The starting design is a 64-residue minibinder that lays two helices against its target, 7,8-dihydroneopterin aldolase from Moraxellaceae. Everything here, structures and outcomes alike, comes from prediction and has not been tested by experiment.

Target: MDKVLIEGLRVNAVIGVFDWERQIEQPILIDIVMLVDTRAAAVSDDLNDAVNYALASEQITELTQSLQPQLLETLADRLAEMLLNNYPTVESVQVRVKKPLAVKSAQAVGIEIIRERHALLARSGK

Starting design: GPPTPEDLAFEEVQLRMFQNNAEKLRELIKASPDAGLLREKLAETQQAIRDTKEIIRRIKAVLQ

The two are predicted to dock like this:
Amino acid sequence: MDKVLIEGLRVNAVIGVFDWERQIEQPILIDIVMLVDTRAAAVSDDLNDAVNYALASEQITELTQSLQPQLLETLADRLAEMLLNNYPTVESVQVRVKKPLAVKSAQAVGIEIIRERHALLARSGK
Amino acid sequence: GPPTPEDLAFEEVQLRMFQNNAEKLRELIKASPDAGLLREKLAETQQAIRDTKEIIRRIKAVLQ
């Protein structure tokens, strides 16, 4: 399965459980891997047959800033769900979200999740 | 490669974020007399402000 990548997307947003974290923004680093068959887009040369990663990046930024989540787990899960919903040809999404400033002695701390289209159907109750 | 106007715009956004954070942290420290953690976060934020200003100065020098 081919991969469409968004690497090193930087978003300033509110994230965290503590009262002081709710009052400030932090940089969040986001990496996305979308598993998709790119052959139709390669044949047609039509944007409508491709994953529009520029639009996806805008959607990721908007959700991250509007959601203001407490947990990285919540952010990552919501981003994966949004991408699977908005890009029906994508079978699986890997989402990595990191806080580069959270632990002084670390380059970053974060999580990485994988969500598959089949699991999305199970969540909708069927 | 060499810095671009987009690199400058990014750093200016970071600077504004850190400056806003420092203002909020100062307010929180004023409200919380025993605020050791918050003072540590403020000091880190102030250093980030200084570092970001230096990066901006260097980018502007190249783009000029």

The binder's first helix makes most of the contacts. Phe10 lies against target Arg10, Met17 covers target Asn12, Glu25, Gln26 and Pro27, and Phe18 meets target Leu101. Asn21 rests on target Ile24 and hydrogen-bonds to the backbone of target Glu25, while Leu28 touches target Trp20 and Gln23. From the second helix, Leu38 and Lys41 also reach that tryptophan, and Glu44 forms a salt bridge with target Lys104. All mutations below are in the binder, and each candidate is built on, and compared with, the best design so far.

The first candidate is L25M/K41S, and its predicted effect on affinity is detrimental. Leu25 only grazes target Trp20 and Ile24, whereas methionine settles against Trp20, which Ser41 also still touches. Gln14 gains a hydrogen bond to target Asn12, Phe18 reaches target Pro27, and Lys24 meets target Ile24. These gains don't explain the result. Losing lysine's long chain beside the indole ring may be costly, but the two mutations can't be separated.

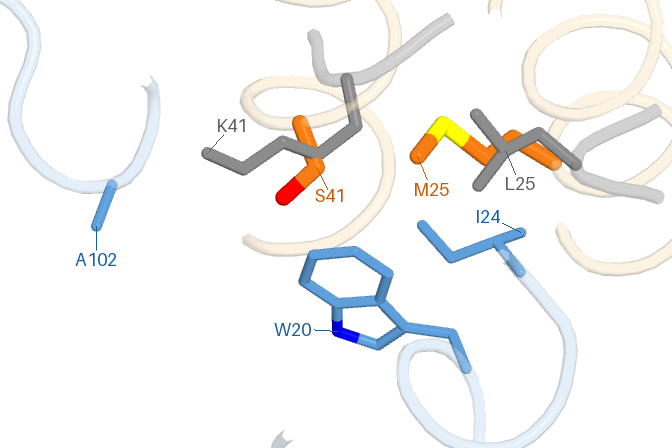
L25M/K41S near target Trp20, Ile24 and Ala102, with old side chains in gray, new ones in orange and target residues in blue. The close-ups each come from a single predicted structure, whose polar contacts are dashed; only those that persist from model to model count as bonds in the text.

For the binder carrying L25K, the modelled association is strongly disfavored. Leucine's light contact with target Trp20 and Ile24 gives way to a complex that can't be placed reliably. A plausible reading is that a charged amine is poorly tolerated between these largely nonpolar side chains.

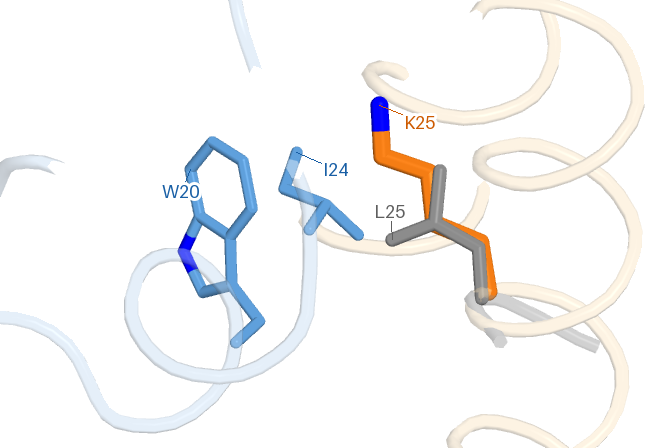
L25K beside target Trp20 and Ile24.

The E40L variant is predicted to bind about as strongly as the starting design. Glu40 just brushes target Lys104, and leucine makes no consistent contact. Elsewhere, Gln14 bonds to target Asn12 and Met17 loses target Gln26. The glutamate seems to contribute little at this stage.

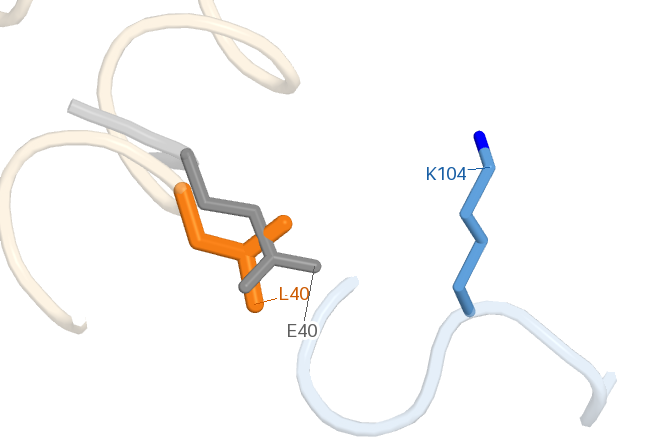
E40L beside target Lys104.

F10K/Q14S is expected to leave the strength of the complex essentially unchanged. Phe10 lies against target Arg10, which lysine only skims, and the faint contact at position 14 shifts from target Asn12 and Pro27 to Arg10 and Asn12. Trading a ring for a positive charge beside an arginine might seem costly, and the contacts don't show why the pair is tolerated.

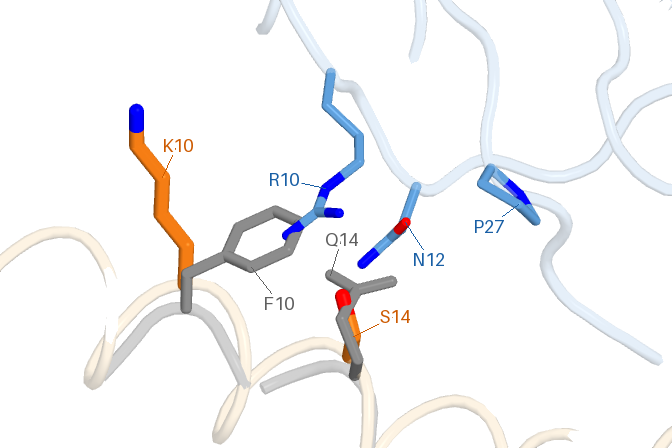
F10K/Q14S with target Arg10, Asn12 and Pro27.

Next is L37W/E40A, whose computed effect on affinity is detrimental. Tryptophan makes fuller contact with target Trp20 than Leu37 does, alanine gives up the faint contact with target Lys104, and Gln14 again bonds to target Asn12. Since E40L removes the same glutamate without apparent cost, the bulky ring is the likelier cause, though it isn't tested alone.

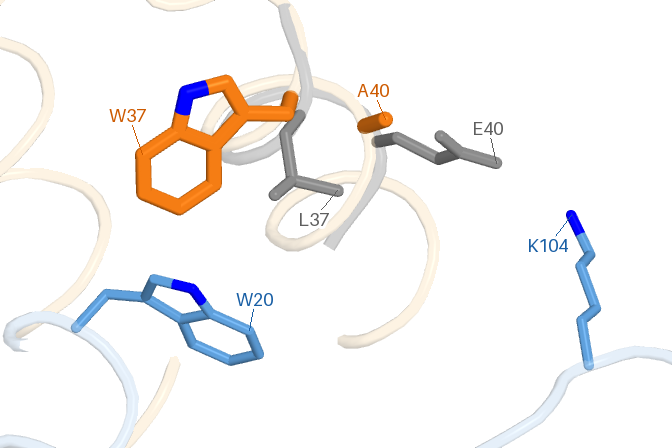
L37W/E40A with target Trp20 and Lys104.

With K24S, the predicted association is on par with the best design so far. Lys24 sits at the fringe of target Gln23 and Ile24, while serine contacts Gln23 and hydrogen-bonds to its backbone. An exposed hydrogen bond largely replaces one to water, which may be why it brings no net gain.

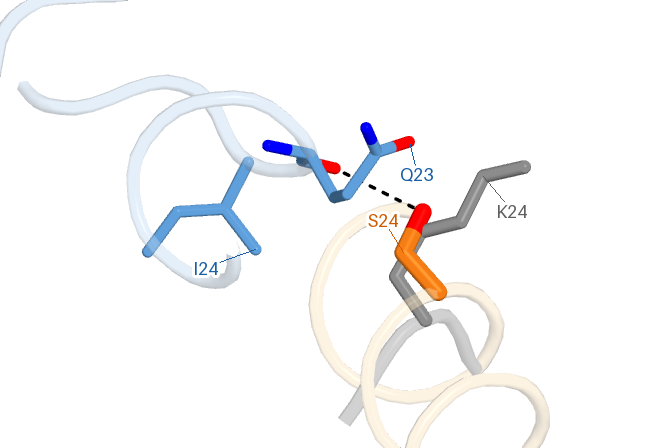
K24S beside target Gln23 and Ile24.

The N20R/E44D variant is predicted to bind more strongly, and it becomes the best design so far. Asn20 has no lasting contact, but arginine is long enough to form a salt bridge with target Glu25. Asp44 keeps the salt bridge to target Lys104 and also nestles against that residue, and Gln14 bonds to target Asn12. The added charge pair is an attractive explanation, although the shorter acid may help too.

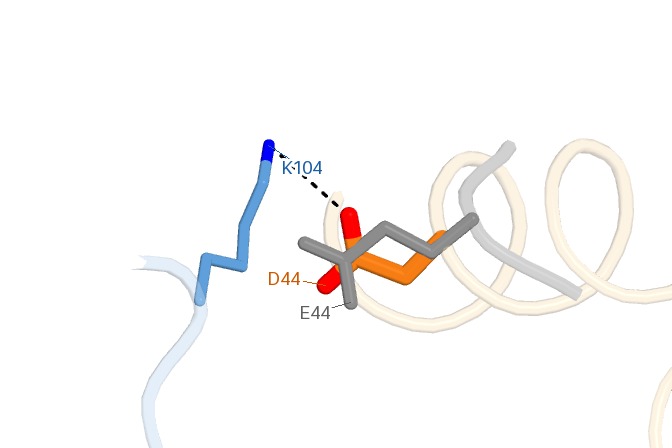
E44D beside target Lys104.

On that new background, F18Y/R20N is expected to weaken the complex. Tyrosine keeps the contact with target Leu101 and adds a hydrogen bond to target Arg10, as does Gln14. Returning to Asn20, however, removes the salt bridge with target Glu25. Either that bridge is worth more than the new bonds, or the hydroxyl carries a cost of its own.

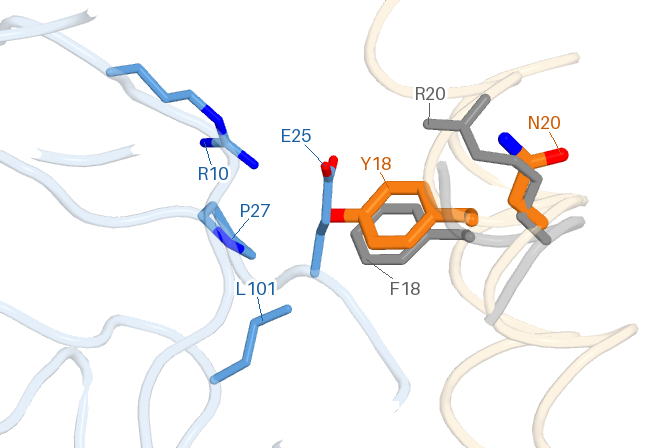
F18Y/R20N with target Arg10, Glu25, Pro27 and Leu101.

For K24E/L37M, the predicted effect on affinity is detrimental. Glutamate, like lysine, only skirts target Gln23 and Ile24, while methionine leans on target Trp20 more than leucine does. The contacts offer no clear cause. Perhaps an acid is unwelcome near target Glu25, or perhaps position 37 prefers leucine, which would also fit L37W/E40A.

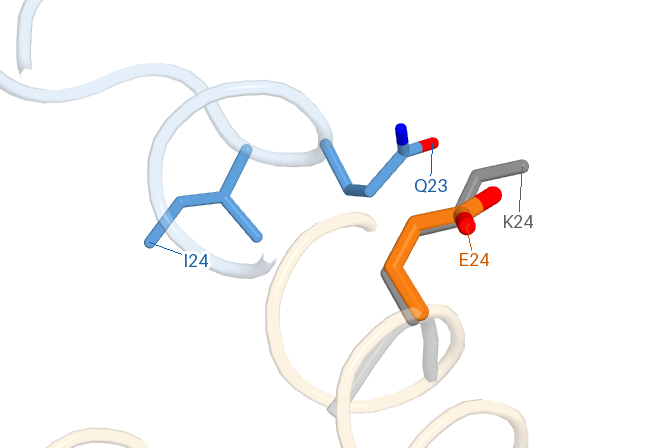
K24E beside target Gln23 and Ile24.

For the binder carrying N21W, the computed association is heavily disfavored. Asn21 fits against target Ile24 and hydrogen-bonds to the backbone of target Glu25, and with tryptophan no dependable binding arrangement emerges. The indole is likely too large to preserve that close approach and the bond that goes with it.

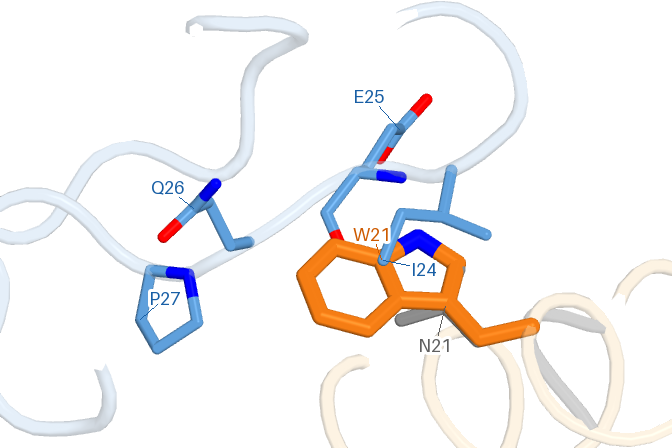
The N21W variant overlaid on the earlier design's pose, with target Ile24, Glu25, Gln26 and Pro27.

The F10Y/F18W variant is modelled to bind more strongly, so both mutations join N20R/E44D in the best design so far. Tyr10 lies against target Arg10 just as phenylalanine does. Trp18 spans target Pro27 as well as Leu101, while Met17 lets go of Pro27. A broader ring plausibly covers this nonpolar patch better, but the tyrosine may share the credit.

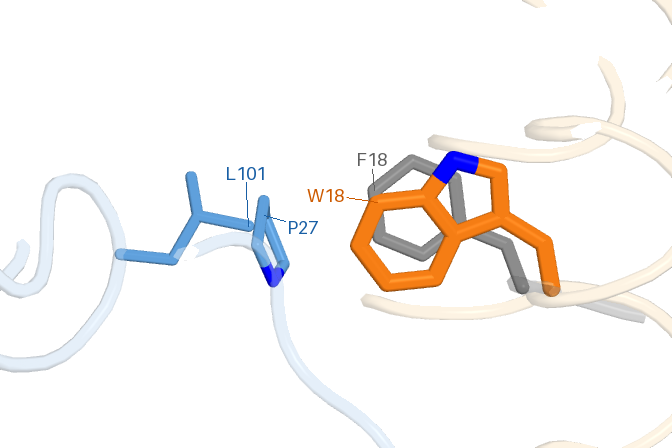
F18W with target Pro27 and Leu101.

Y10F/W18Y is expected to weaken the complex. Position 10 stays against target Arg10, but Tyr18 exchanges the contacts with target Pro27 and Leu101 for a hydrogen bond to Arg10. Both candidates with Tyr18 make that bond and fall behind, suggesting that nonpolar coverage matters more here, though each carries a second mutation.

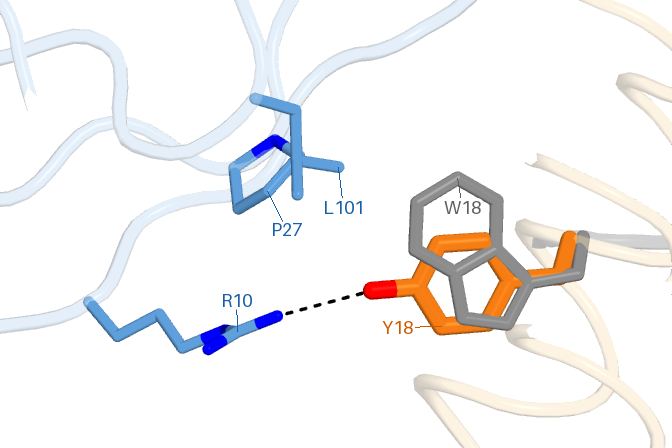
W18Y with target Arg10, Pro27 and Leu101.

The predicted effect of Q14T on affinity is severely detrimental. Both glutamine and threonine hydrogen-bond to target Asn12, so the contacts don't account for it. Short length alone is an unconvincing reason, since serine is tolerated in the earlier F10K/Q14S. Threonine's branch next to the backbone suits helices poorly and may be the trouble.

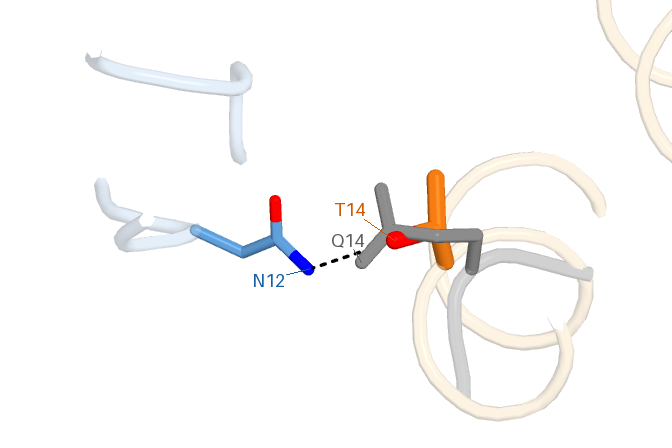
Q14T beside target Asn12.

With L25V, the modelled association is disfavored relative to the best design so far. In this background Leu25 merely grazes target Ile24, and valine does the same. The contacts don't distinguish them, but valine is shorter and a poorer helix former, and either could matter.

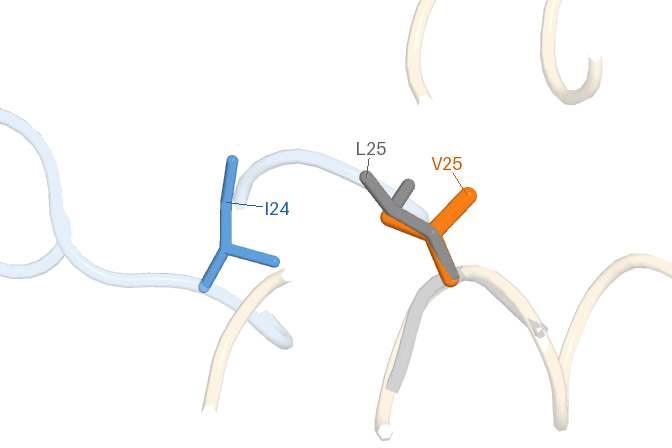
L25V beside target Ile24.

The L25F variant is predicted to bind more strongly and is carried forward. Phenylalanine turns that glancing contact into a close fit against both target Trp20 and Ile24, and Lys24 now rests on Ile24 too. As a single mutation, this is clean evidence: the ring appears to fill nonpolar space that leucine and valine leave open. Methionine also reaches Trp20, but K41S obscures its effect.

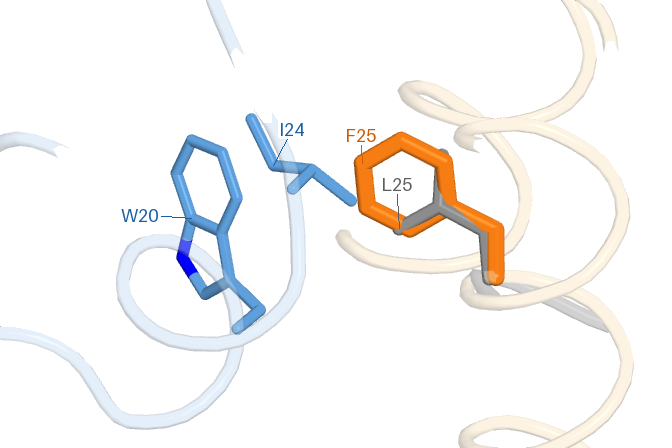
L25F with target Trp20 and Ile24.

Y10F/P33D is expected to weaken the complex. Either ring at position 10 lies against target Arg10, and neither proline nor aspartate at position 33, in the binder's loop, holds a target contact. With no visible change at the interface, the cause could be the missing hydroxyl or the loss of proline's stiffening of the loop.

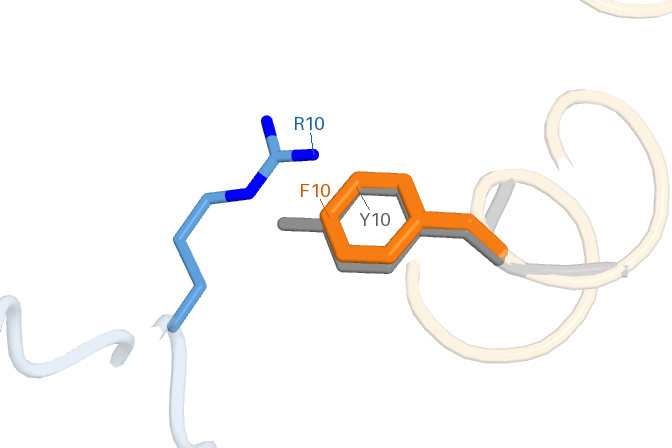
Y10F beside target Arg10.

For Y10Q/L28I, the computed effect on affinity is detrimental. Glutamine loses the contact with target Arg10, isoleucine keeps leucine's contacts with target Trp20 and Gln23, and Met17 slips off target Gln26. Losing the ring may matter, but F10K/Q14S does so without penalty, so the branched isoleucine in the helix is also a suspect.

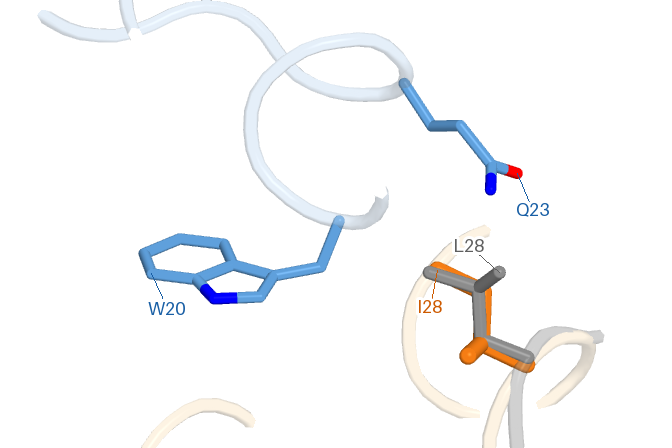
L28I with target Trp20 and Gln23.

The best design overall carries F10Y/F18W/N20R/L25F/E44D. It is predicted to bind far more strongly than the start, with a confidently modelled interface in which Glu40 now joins Asp44 in pairing with target Lys104.

Final design: GPPTPEDLAYEEVQLRMWQRNAEKFRELIKASPDAGLLREKLADTQQAIRDTKEIIRRIKAVLQ

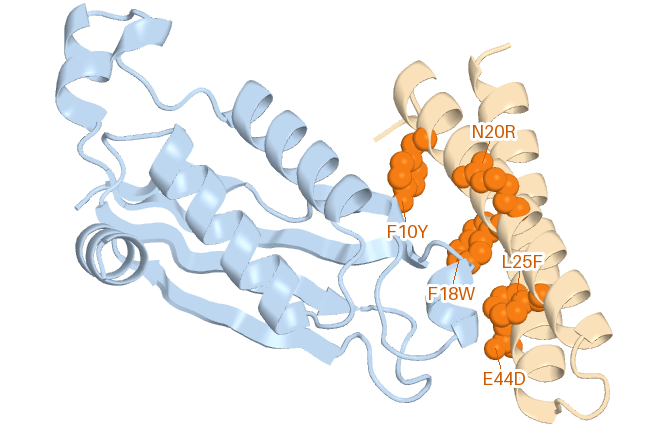
The whole final complex, with the target in pale blue, the binder in pale orange and the side chains that differ from the start as orange spheres.

For this target, the predictions favor aromatic coverage of two nonpolar patches. Phe25, the best-isolated gain, covers target Trp20 and Ile24, with Leu28, Leu38 and Lys41 also surrounding that tryptophan. Trp18 covers target Pro27 and Leu101, and it arrives together with Tyr10, which lies against target Arg10. Between the patches, the favored design keeps Met17 across target Asn12, Glu25 and Gln26, a compact Asn21 bonded to the target backbone, and Gln14 bonded to target Asn12. Complementary charges complete it, with Arg20 facing target Glu25 and Asp44 facing target Lys104.

The clearest things to avoid are lysine or valine at binder position 25, tryptophan at 21 and threonine at 14. Tyrosine at 18 and larger residues at 37 also look unfavorable, though only in paired mutations. Positions 24 and 40 tolerate serine and leucine, respectively, in the starting design, and an extra contact or hydrogen bond does not by itself mean tighter predicted binding.